User: The target is Regulator of ribonuclease activity B, from Gammaproteobacteria: MTWPNDADGDVMRRLQNAGFDFSKKYKVDFNIDFDHWPLDKSEVQRILSLYPTAEFINPDEEDRKNGITTGYVLLVFNSEVSYEYVIATQKSLSQEMSVIGGVCESWGVMHG

The starting binder is a nanobody: EVQLVESGGGLVQAGGSLRLSCVASGITKPSKYMAWYRQPPGNERDWVATILNDDEYYADSVKGRFTVSRDNAKNTLYLQMNSLEPEDTATYYCWDNDRRIWGQGTLVTVSS

Computed backbone of the complex, before any changes:
């Protein structure tokens, strides 16, 4: 398989080199970062209306020591992992969350 | 071992009210993030309401009719359901997000 020379393609190559089985479904994590934190009640309601299993992760002490004062929203989907899927999902989540200052630019998967 | 047990379901006519309870056993500290879901016959499980910390959040379909609350002294989550409609017919499940556990469900049938 060949993938673009970008950050998401790099992850795909690392997975392939580790023997990842692209034909299986996994819990795929997507992180949505915000330009403000905490989110207010209407923003949390908006997220829960779209993604009721969303996790709201506050910055911890180590984050704060490193100058990170905002948390993030964690979404988990059950899916096969493909370059097309992760690109489309990050784009869709960014479009949905942009109205409340959110952007999705990272994802991950735990395998084996 | 932590378990969630729902109760309070039953048969009620449209326009009626029911109060569901979800008792958590085997816990030493209350979860901050708990929710109600429902699964209509032959359909997927849908989100109903969430308590996150001290704030309440609702699906649009139940807003203004349902109230989620809890009593931490009794380790109990409640769902007050008013102005019930036949579309509210479902098995209702309690979800503890912090511990990632479901209750067994309680059936609510709303007749027209």
């Amino acid at each position: 398989m060949t993938w673009p020379n970008d950050a998401d393609g790099d992850v795909m190559r690392r997975l392939q080199n580790a023997g990842f089985d692209f034909s299986k479904k996994y819990k795929v994590d997507f992180n949505i970062d915000f330009d403000h934190w905490p989110l207010d009640k209407s923003e949390v309601q908006r997220i829960l209306s779209l993604y009721p299993t969303a996790e709201f992760i506050n910055p911890d002490e180590e984050d704060r020591k490193n100058g990170i004062t905002t948390g993030y929203v964690l979404l988990v989907f059950n899916s096969e992992v493909s370059y097309e899927y992760v690109i489309a999902t990050q784009k869709s989540l960014s479009q949905e969350m942009s109205v409340i200052g959110g952007v999705c630019e990272s994802w991950g998967v735990m395998h084996g | 071992e932590v378990q969630l047990v729902e109760s309070g379901g039953g048969l009620v006519q449209a326009g009626g009210s029911l109060r569901l309870s979800c008792v958590a056993s085997g816990i030493t500290k209350p979860s901050k993030y708990m929710a109600w879901y429902r699964q209509p016959p032959g359909n997927e499980r849908d989100w109903v309401a969430t308590i996150l910390n001290d704030d309440e959040y609702y699906a649009d379909s139940v807003k203004g009719r349902f109230t989620v609350s809890r009593d931490n002294a009794k380790n109990t989550l409640y769902l007050q359901m008013n102005s019930l409609e036949p579309e509210d017919t479902a098995t209702y499940y309690c979800w503890d997000n912090d511990r990632r556990i479901w209750g067994q469900g309680t059936l609510v049938t709303v007749s027209s």

Where do they meet?

Expert: The site spans the target's helical Lys41, Val44, Gln45, Leu48 and Ser49, loop residues Pro52 to Ala54, and strand residues Glu55 and Phe56. The binder's CDR2 mainly faces the helix, CDR1 the loop and CDR3 the strand, while framework Tyr37 and Trp47 rest against target Pro52. Numbering is sequential along each chain, without an antibody scheme. All structures and outcomes here are computed, not measured.

User: The first candidate is N97F. The binder's Asn97, in CDR3, hydrogen-bonds to target Glu55. What happens?

Expert: The edit is predicted to destabilize the complex severely, and no reliable pose emerges. Phenylalanine cannot hydrogen-bond through its side chain, which may matter at this polar spot.

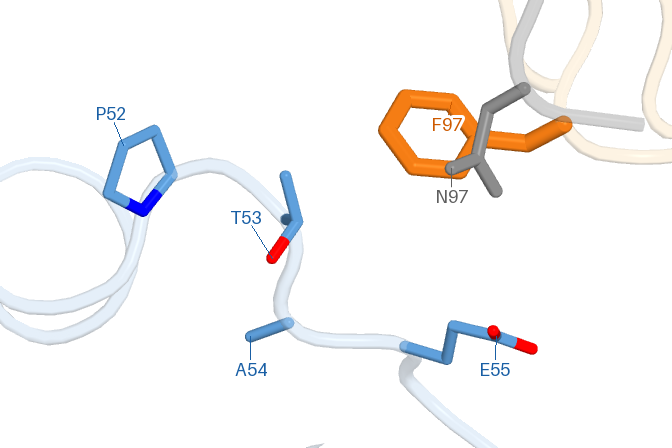
N97F near target Pro52 to Glu55, with the old side chain gray, the new one orange and target residues blue. Here and below, any dashes link polar atoms that lie close in one sampled model; the text follows the consensus of the predictions, so the two can differ.

User: What about D55E/E56L/Y57T in CDR2? Binder Asp55 and Glu56 graze target Lys41, while Tyr57 lies against Lys41, Val44, Gln45 and Leu48.

Expert: This candidate is far inferior by the score. The binder docks differently, and none of the new residues holds a contact. Losing the ring against the helix is a plausible cause, though the edits are not separated.

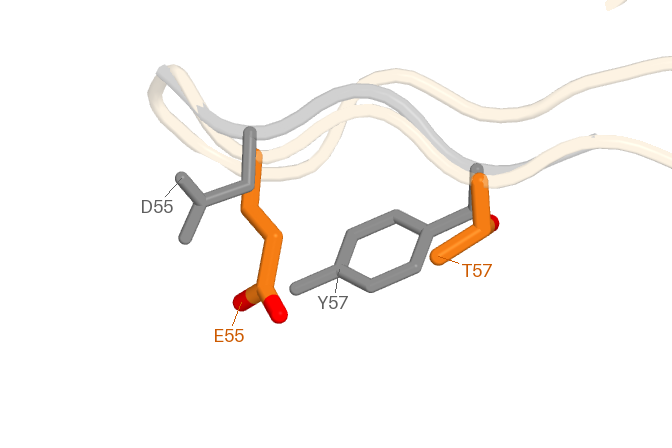
The Y57T and D55E edits in the binder.

User: And N53D? Binder Asn53, in CDR2, has no lasting target contact.

Expert: It is predicted to be harmless, without a gain. Aspartate finds no partner either, and the starting design remains the incumbent, the best so far.

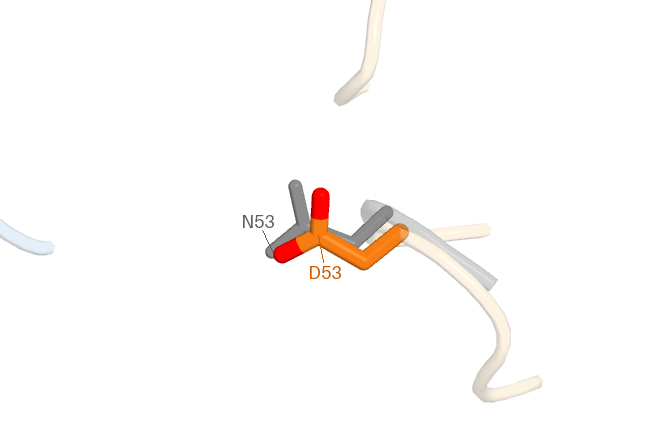
The N53D edit in the binder.

User: Next is Y33W/Y57F/R100K. In CDR1, Tyr33 hydrogen-bonds to the backbone of target Pro52 and Ala54. Binder Tyr57 covers the helix, and CDR3's Arg100 forms a salt bridge with target Glu55.

Expert: The modelled interface deteriorates sharply. Phe57 keeps the helix contacts and Lys100 the salt bridge, while Trp33 leans on target Ala54 and Glu55 without the backbone bonds. Its bulk may fit poorly there, but it cannot be blamed alone.

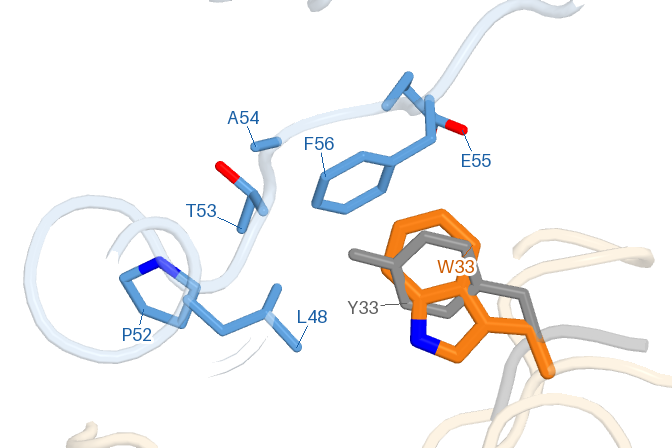
Y33W beside target Leu48 and Pro52 to Phe56.

User: What does Y33F do, removing the hydroxyl behind those backbone bonds?

Expert: It is predicted to be tolerated, and the incumbent stays. Phe33 settles against target Leu48 and Phe56, while binder Asn97 loses its bond to Glu55. Nonpolar packing may offset the missing hydrogen bonds.

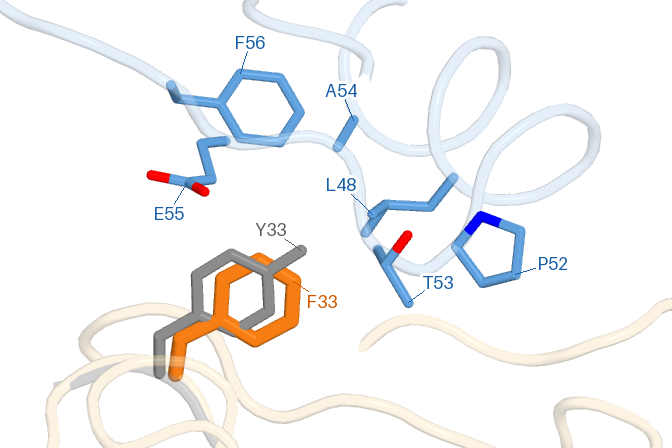
Y33F with target Leu48, Pro52, Ala54 and Phe56.

User: How does E56L fare alone? Binder Glu56 only brushes target Lys41.

Expert: It is predicted to be very damaging, leaving no dependable pose. So faint a contact does not explain this. It does show that the earlier CDR2 triple edit need not have suffered solely from losing Tyr57.

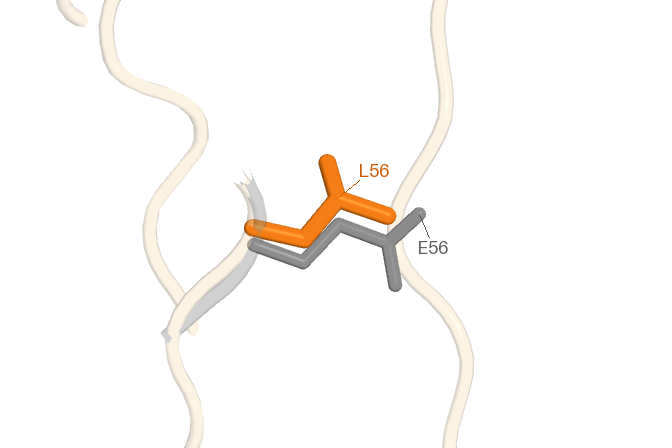
The E56L edit in the binder.

User: Consider Y33S/Y58F. Binder Tyr33 bonds to the target loop, and the backbone of CDR2's Tyr58 bonds to target Gln45.

Expert: The modelled interface improves, and this becomes the incumbent. Ser33 has no stable contact, and Phe58 keeps the backbone bond. Binder Asn97 leaves target Glu55 to touch Thr53 and hydrogen-bond to the Ala54 backbone. A small residue at 33 may give it access to the loop, although neither edit is isolated.

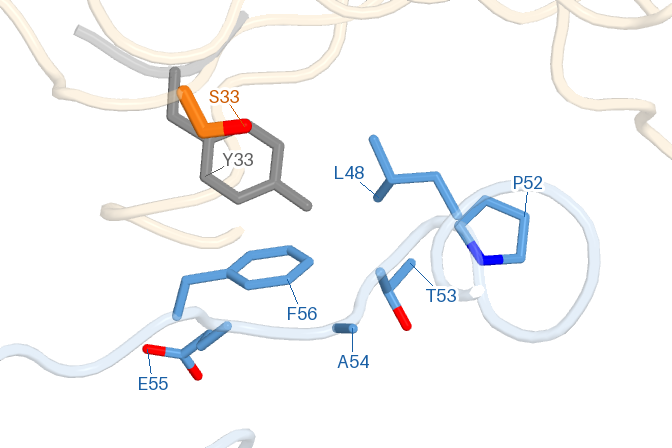
Y33S near target Pro52, Thr53, Ala54 and Glu55.

User: From there, what of Y57W/F58Q/R100K? Binder Tyr57 covers the helix, Phe58 bonds to target Gln45, and Arg100 now engages both Glu55 and the Thr53 backbone.

Expert: Together they are predicted to be very harmful, and the binder cannot be placed with confidence. Tryptophan may be too large for the helix patch, but that is only one possibility.

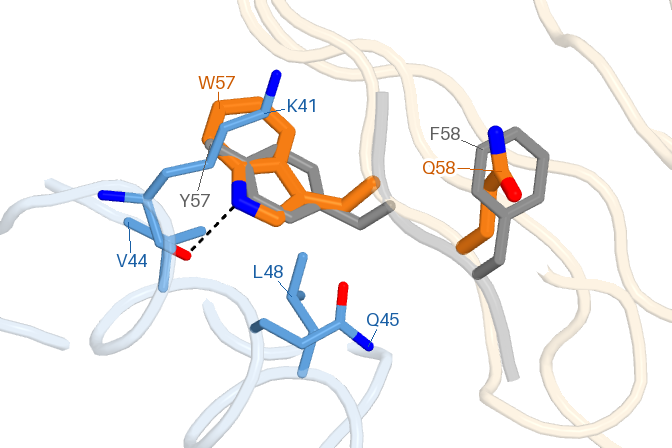
Y57W and F58Q by target Lys41, Val44, Gln45 and Leu48.

User: And L52F, where CDR2's Leu52 rests on target Phe56?

Expert: The candidate is inferior by the score. Phe52 still meets Phe56, so the contacts give no clear reason; perhaps leucine's shape fits better than a rigid ring.

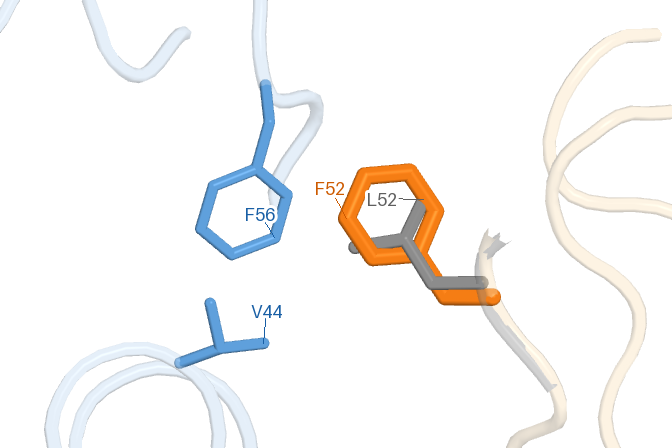
L52F with target Val44 and Phe56.

User: What about Y57T alone, at the tyrosine spanning target Lys41, Val44, Gln45 and Leu48?

Expert: It is predicted to destabilize the complex greatly, with no trustworthy pose. Threonine is probably too short to cover the nonpolar surface that the ring buries across successive helical turns.

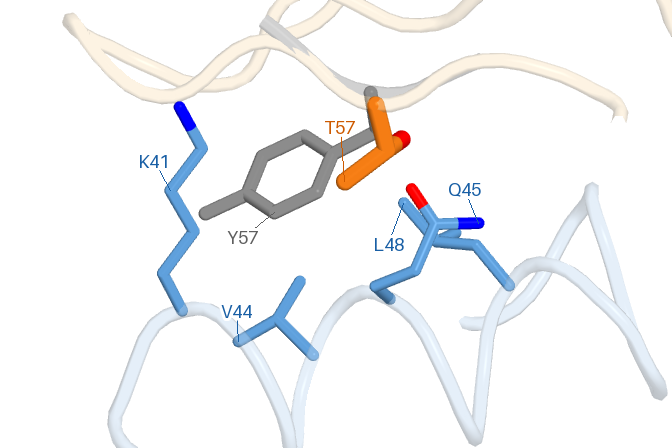
Y57T beside target Lys41, Val44, Gln45 and Leu48.

User: Next is Y57F/N97R/R100K. Binder Tyr57 lies on the helix, Asn97 contacts target Thr53 and Ala54, and Arg100 contacts Thr53 and Glu55.

Expert: The combination is predicted to be harmful. Phe57 retains the packing, Arg97 bonds to the target's Pro52 and Ala54 backbone, and Lys100 keeps only the salt bridge. Binder Asp55 gains contact with Lys41, but Leu52 parts from target Phe56, which may be the costly change.

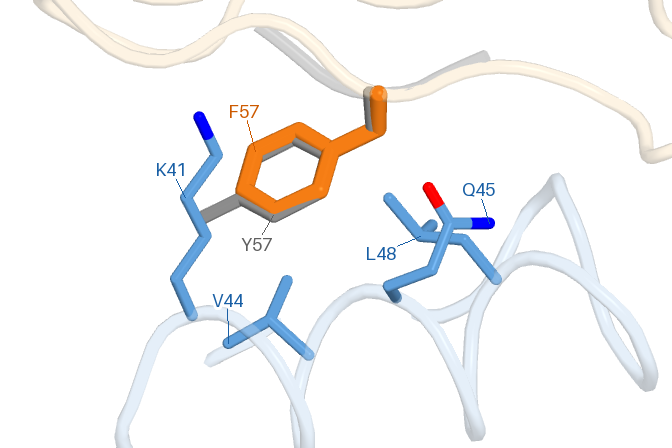
Y57F against target Lys41, Val44, Gln45 and Leu48.

User: How about L52R, again replacing the leucine on target Phe56?

Expert: The modelled interface deteriorates badly, and no convincing pose remains. A long, charged side chain presumably suits this hydrophobic contact poorly.

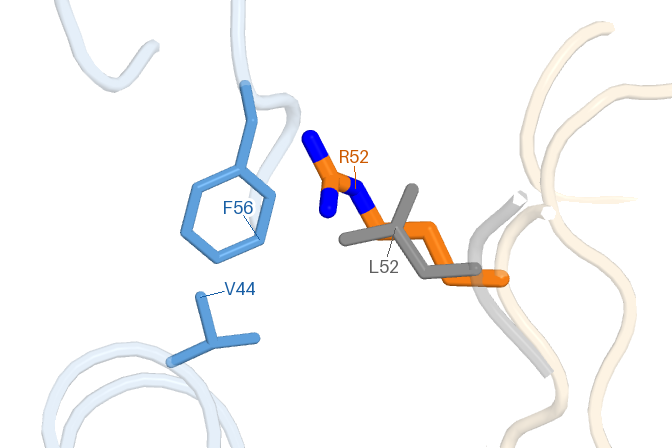
L52R near target Val44 and Phe56.

User: And R100K by itself? Binder Arg100 bonds to the target's Thr53 backbone and pairs with Glu55.

Expert: It is predicted to be advantageous and joins Y33S/Y58F in the incumbent. Lys100 keeps the salt bridge and drops the backbone bond, so the contacts do not explain the gain. The earlier candidates containing it show how companion edits can hide a useful one.

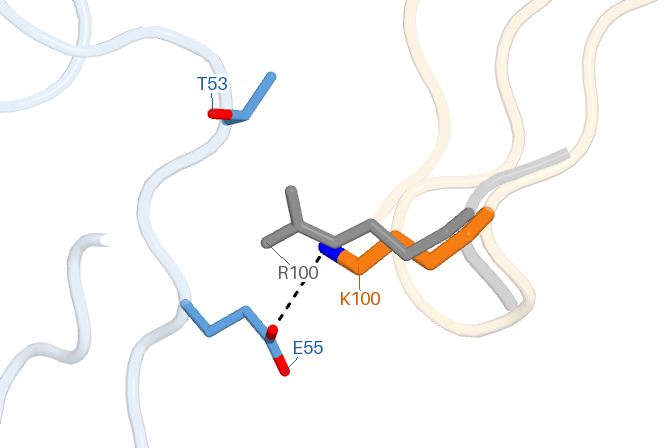
R100K with target Thr53 and Glu55.

User: What follows from L52I/Y57I? Binder Leu52 touches target Phe56, and Tyr57 the helix.

Expert: This pair is far inferior by the score, and its placement is uncertain. Both residues are hydrophobic, which suggests that shape and reach matter too, at one position or both.

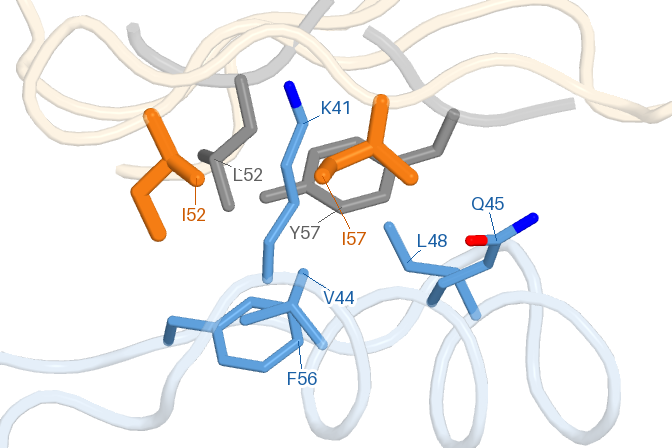
L52I and Y57I with target Lys41, Val44, Gln45, Leu48 and Phe56.

User: Consider K32R/N53D/E56T. CDR1's Lys32 skims target Phe56, binder Asn53 has no firm contact, and Glu56 grazes target Lys41.

Expert: These edits are predicted to stabilize the complex, and all three enter the incumbent. Arg32 hydrogen-bonds to the backbone of target Phe56, while Asp53 stays unengaged and Thr56 remains marginal. The new bond is the likeliest contributor, though K32R never appears alone.

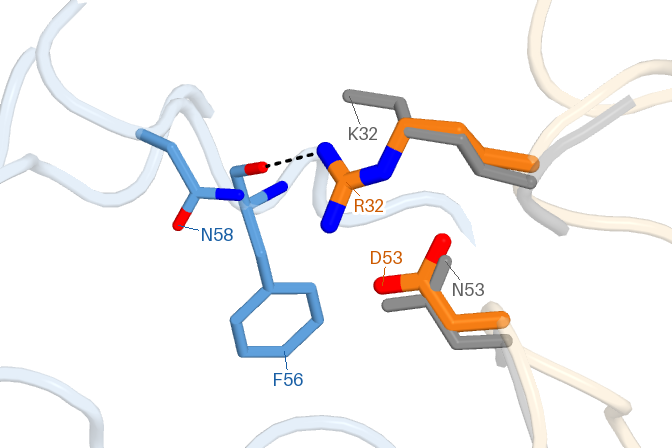
K32R and N53D with target Phe56 and Asn58.

User: Then R32Q/T56G? Binder Arg32 makes that backbone bond, and Thr56 just reaches target Lys41.

Expert: The pair is predicted to be tolerated but brings no gain, so it is not kept. Gln32 makes the same bond and Gly56 stays peripheral, while binder Tyr37 loses contact with target Pro52. Hydrogen bonding may matter more than charge at position 32.

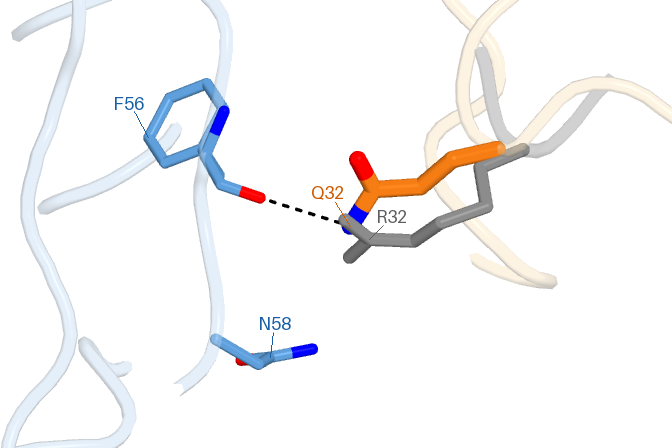
R32Q near target Phe56 and Asn58.

User: What about N97Y? Binder Asn97 touches target Thr53 and bonds to the backbone of Thr53 and Ala54.

Expert: By the score it is about level, and the incumbent stands. Tyr97 still touches Thr53 and bonds to the Pro52 backbone instead. Its hydroxyl may explain the contrast with phenylalanine, although that edit sits in a different background.

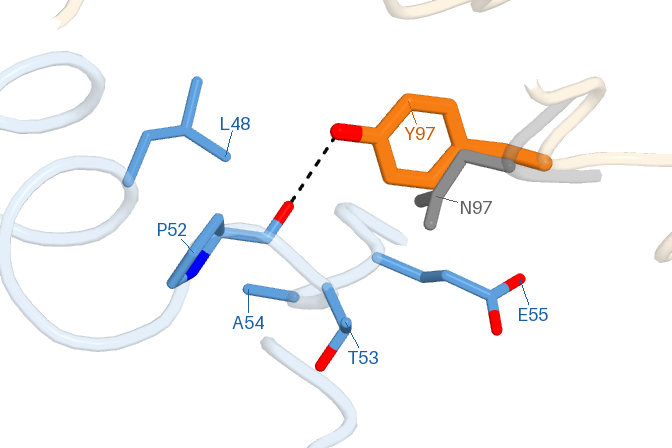
N97Y beside target Pro52, Thr53 and Ala54.

User: And T50F, where CDR2's Thr50 sits against target Leu48?

Expert: It is predicted to be highly damaging, with no credible pose. There is probably no room for a ring, since binder Trp47 and Tyr57 also press on Leu48.

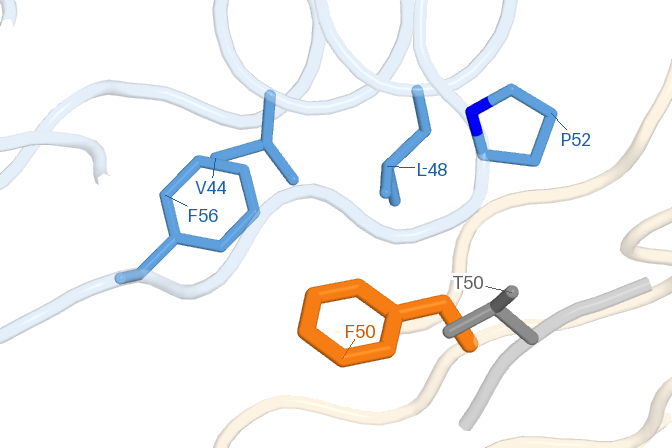
T50F with target Val44, Leu48, Pro52 and Phe56.

User: How does Y57H/N97R do? Binder Tyr57 covers the helix, and Asn97 bonds to target Thr53 and Ala54.

Expert: The modelled interface deteriorates greatly, and the binder has no well-defined position. An earlier candidate docks with Arg97, so suspicion falls on the smaller, more polar histidine, without proof.

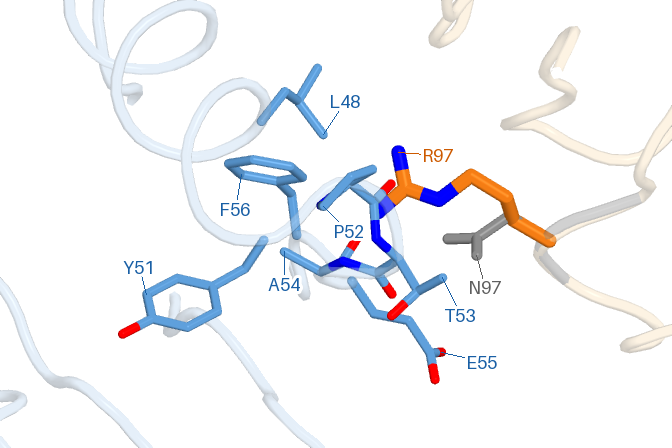
N97R near target Pro52, Thr53, Ala54 and Glu55.

User: Which design is best overall?

Expert: The incumbent carrying K32R/Y33S/N53D/E56T/Y58F/R100K is far superior to the start by the score, and its interface is confidently predicted.

Its sequence is: EVQLVESGGGLVQAGGSLRLSCVASGITKPSRSMAWYRQPPGNERDWVATILDDDTYFADSVKGRFTVSRDNAKNTLYLQMNSLEPEDTATYYCWDNDRKIWGQGTLVTVSS

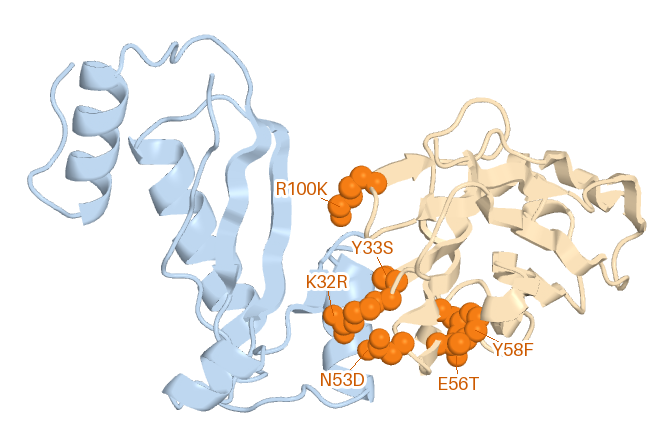
The final complex, with the target pale blue, the binder pale orange and side chains that differ from the start as orange spheres.

User: What does this target want from a binder?

Expert: The predictions favor a closely fitted hydrophobic center: binder Tyr57 across the helix, a small Thr50 against target Leu48, and Leu52 against target Phe56. Binder Tyr37, Trp47 and Trp95 add packing around target Pro52 and Thr53, though no edit tests them.

Around that center, they favor polar partners: a hydrogen-bond donor such as arginine or glutamine at 32 for the target's Phe56 backbone, asparagine or tyrosine at 97 for the loop backbone, and lysine at 100 for Glu55. Serine at 33 is favored together with phenylalanine at 58, whose backbone bonds to target Gln45.

They disfavor bulk at binder position 50, phenylalanine or arginine at 52, leucine at 56 and, in the starting background, phenylalanine at 97. Every candidate replacing Tyr57 is predicted to be inferior, although only threonine is tested alone, so that tyrosine is best left in place.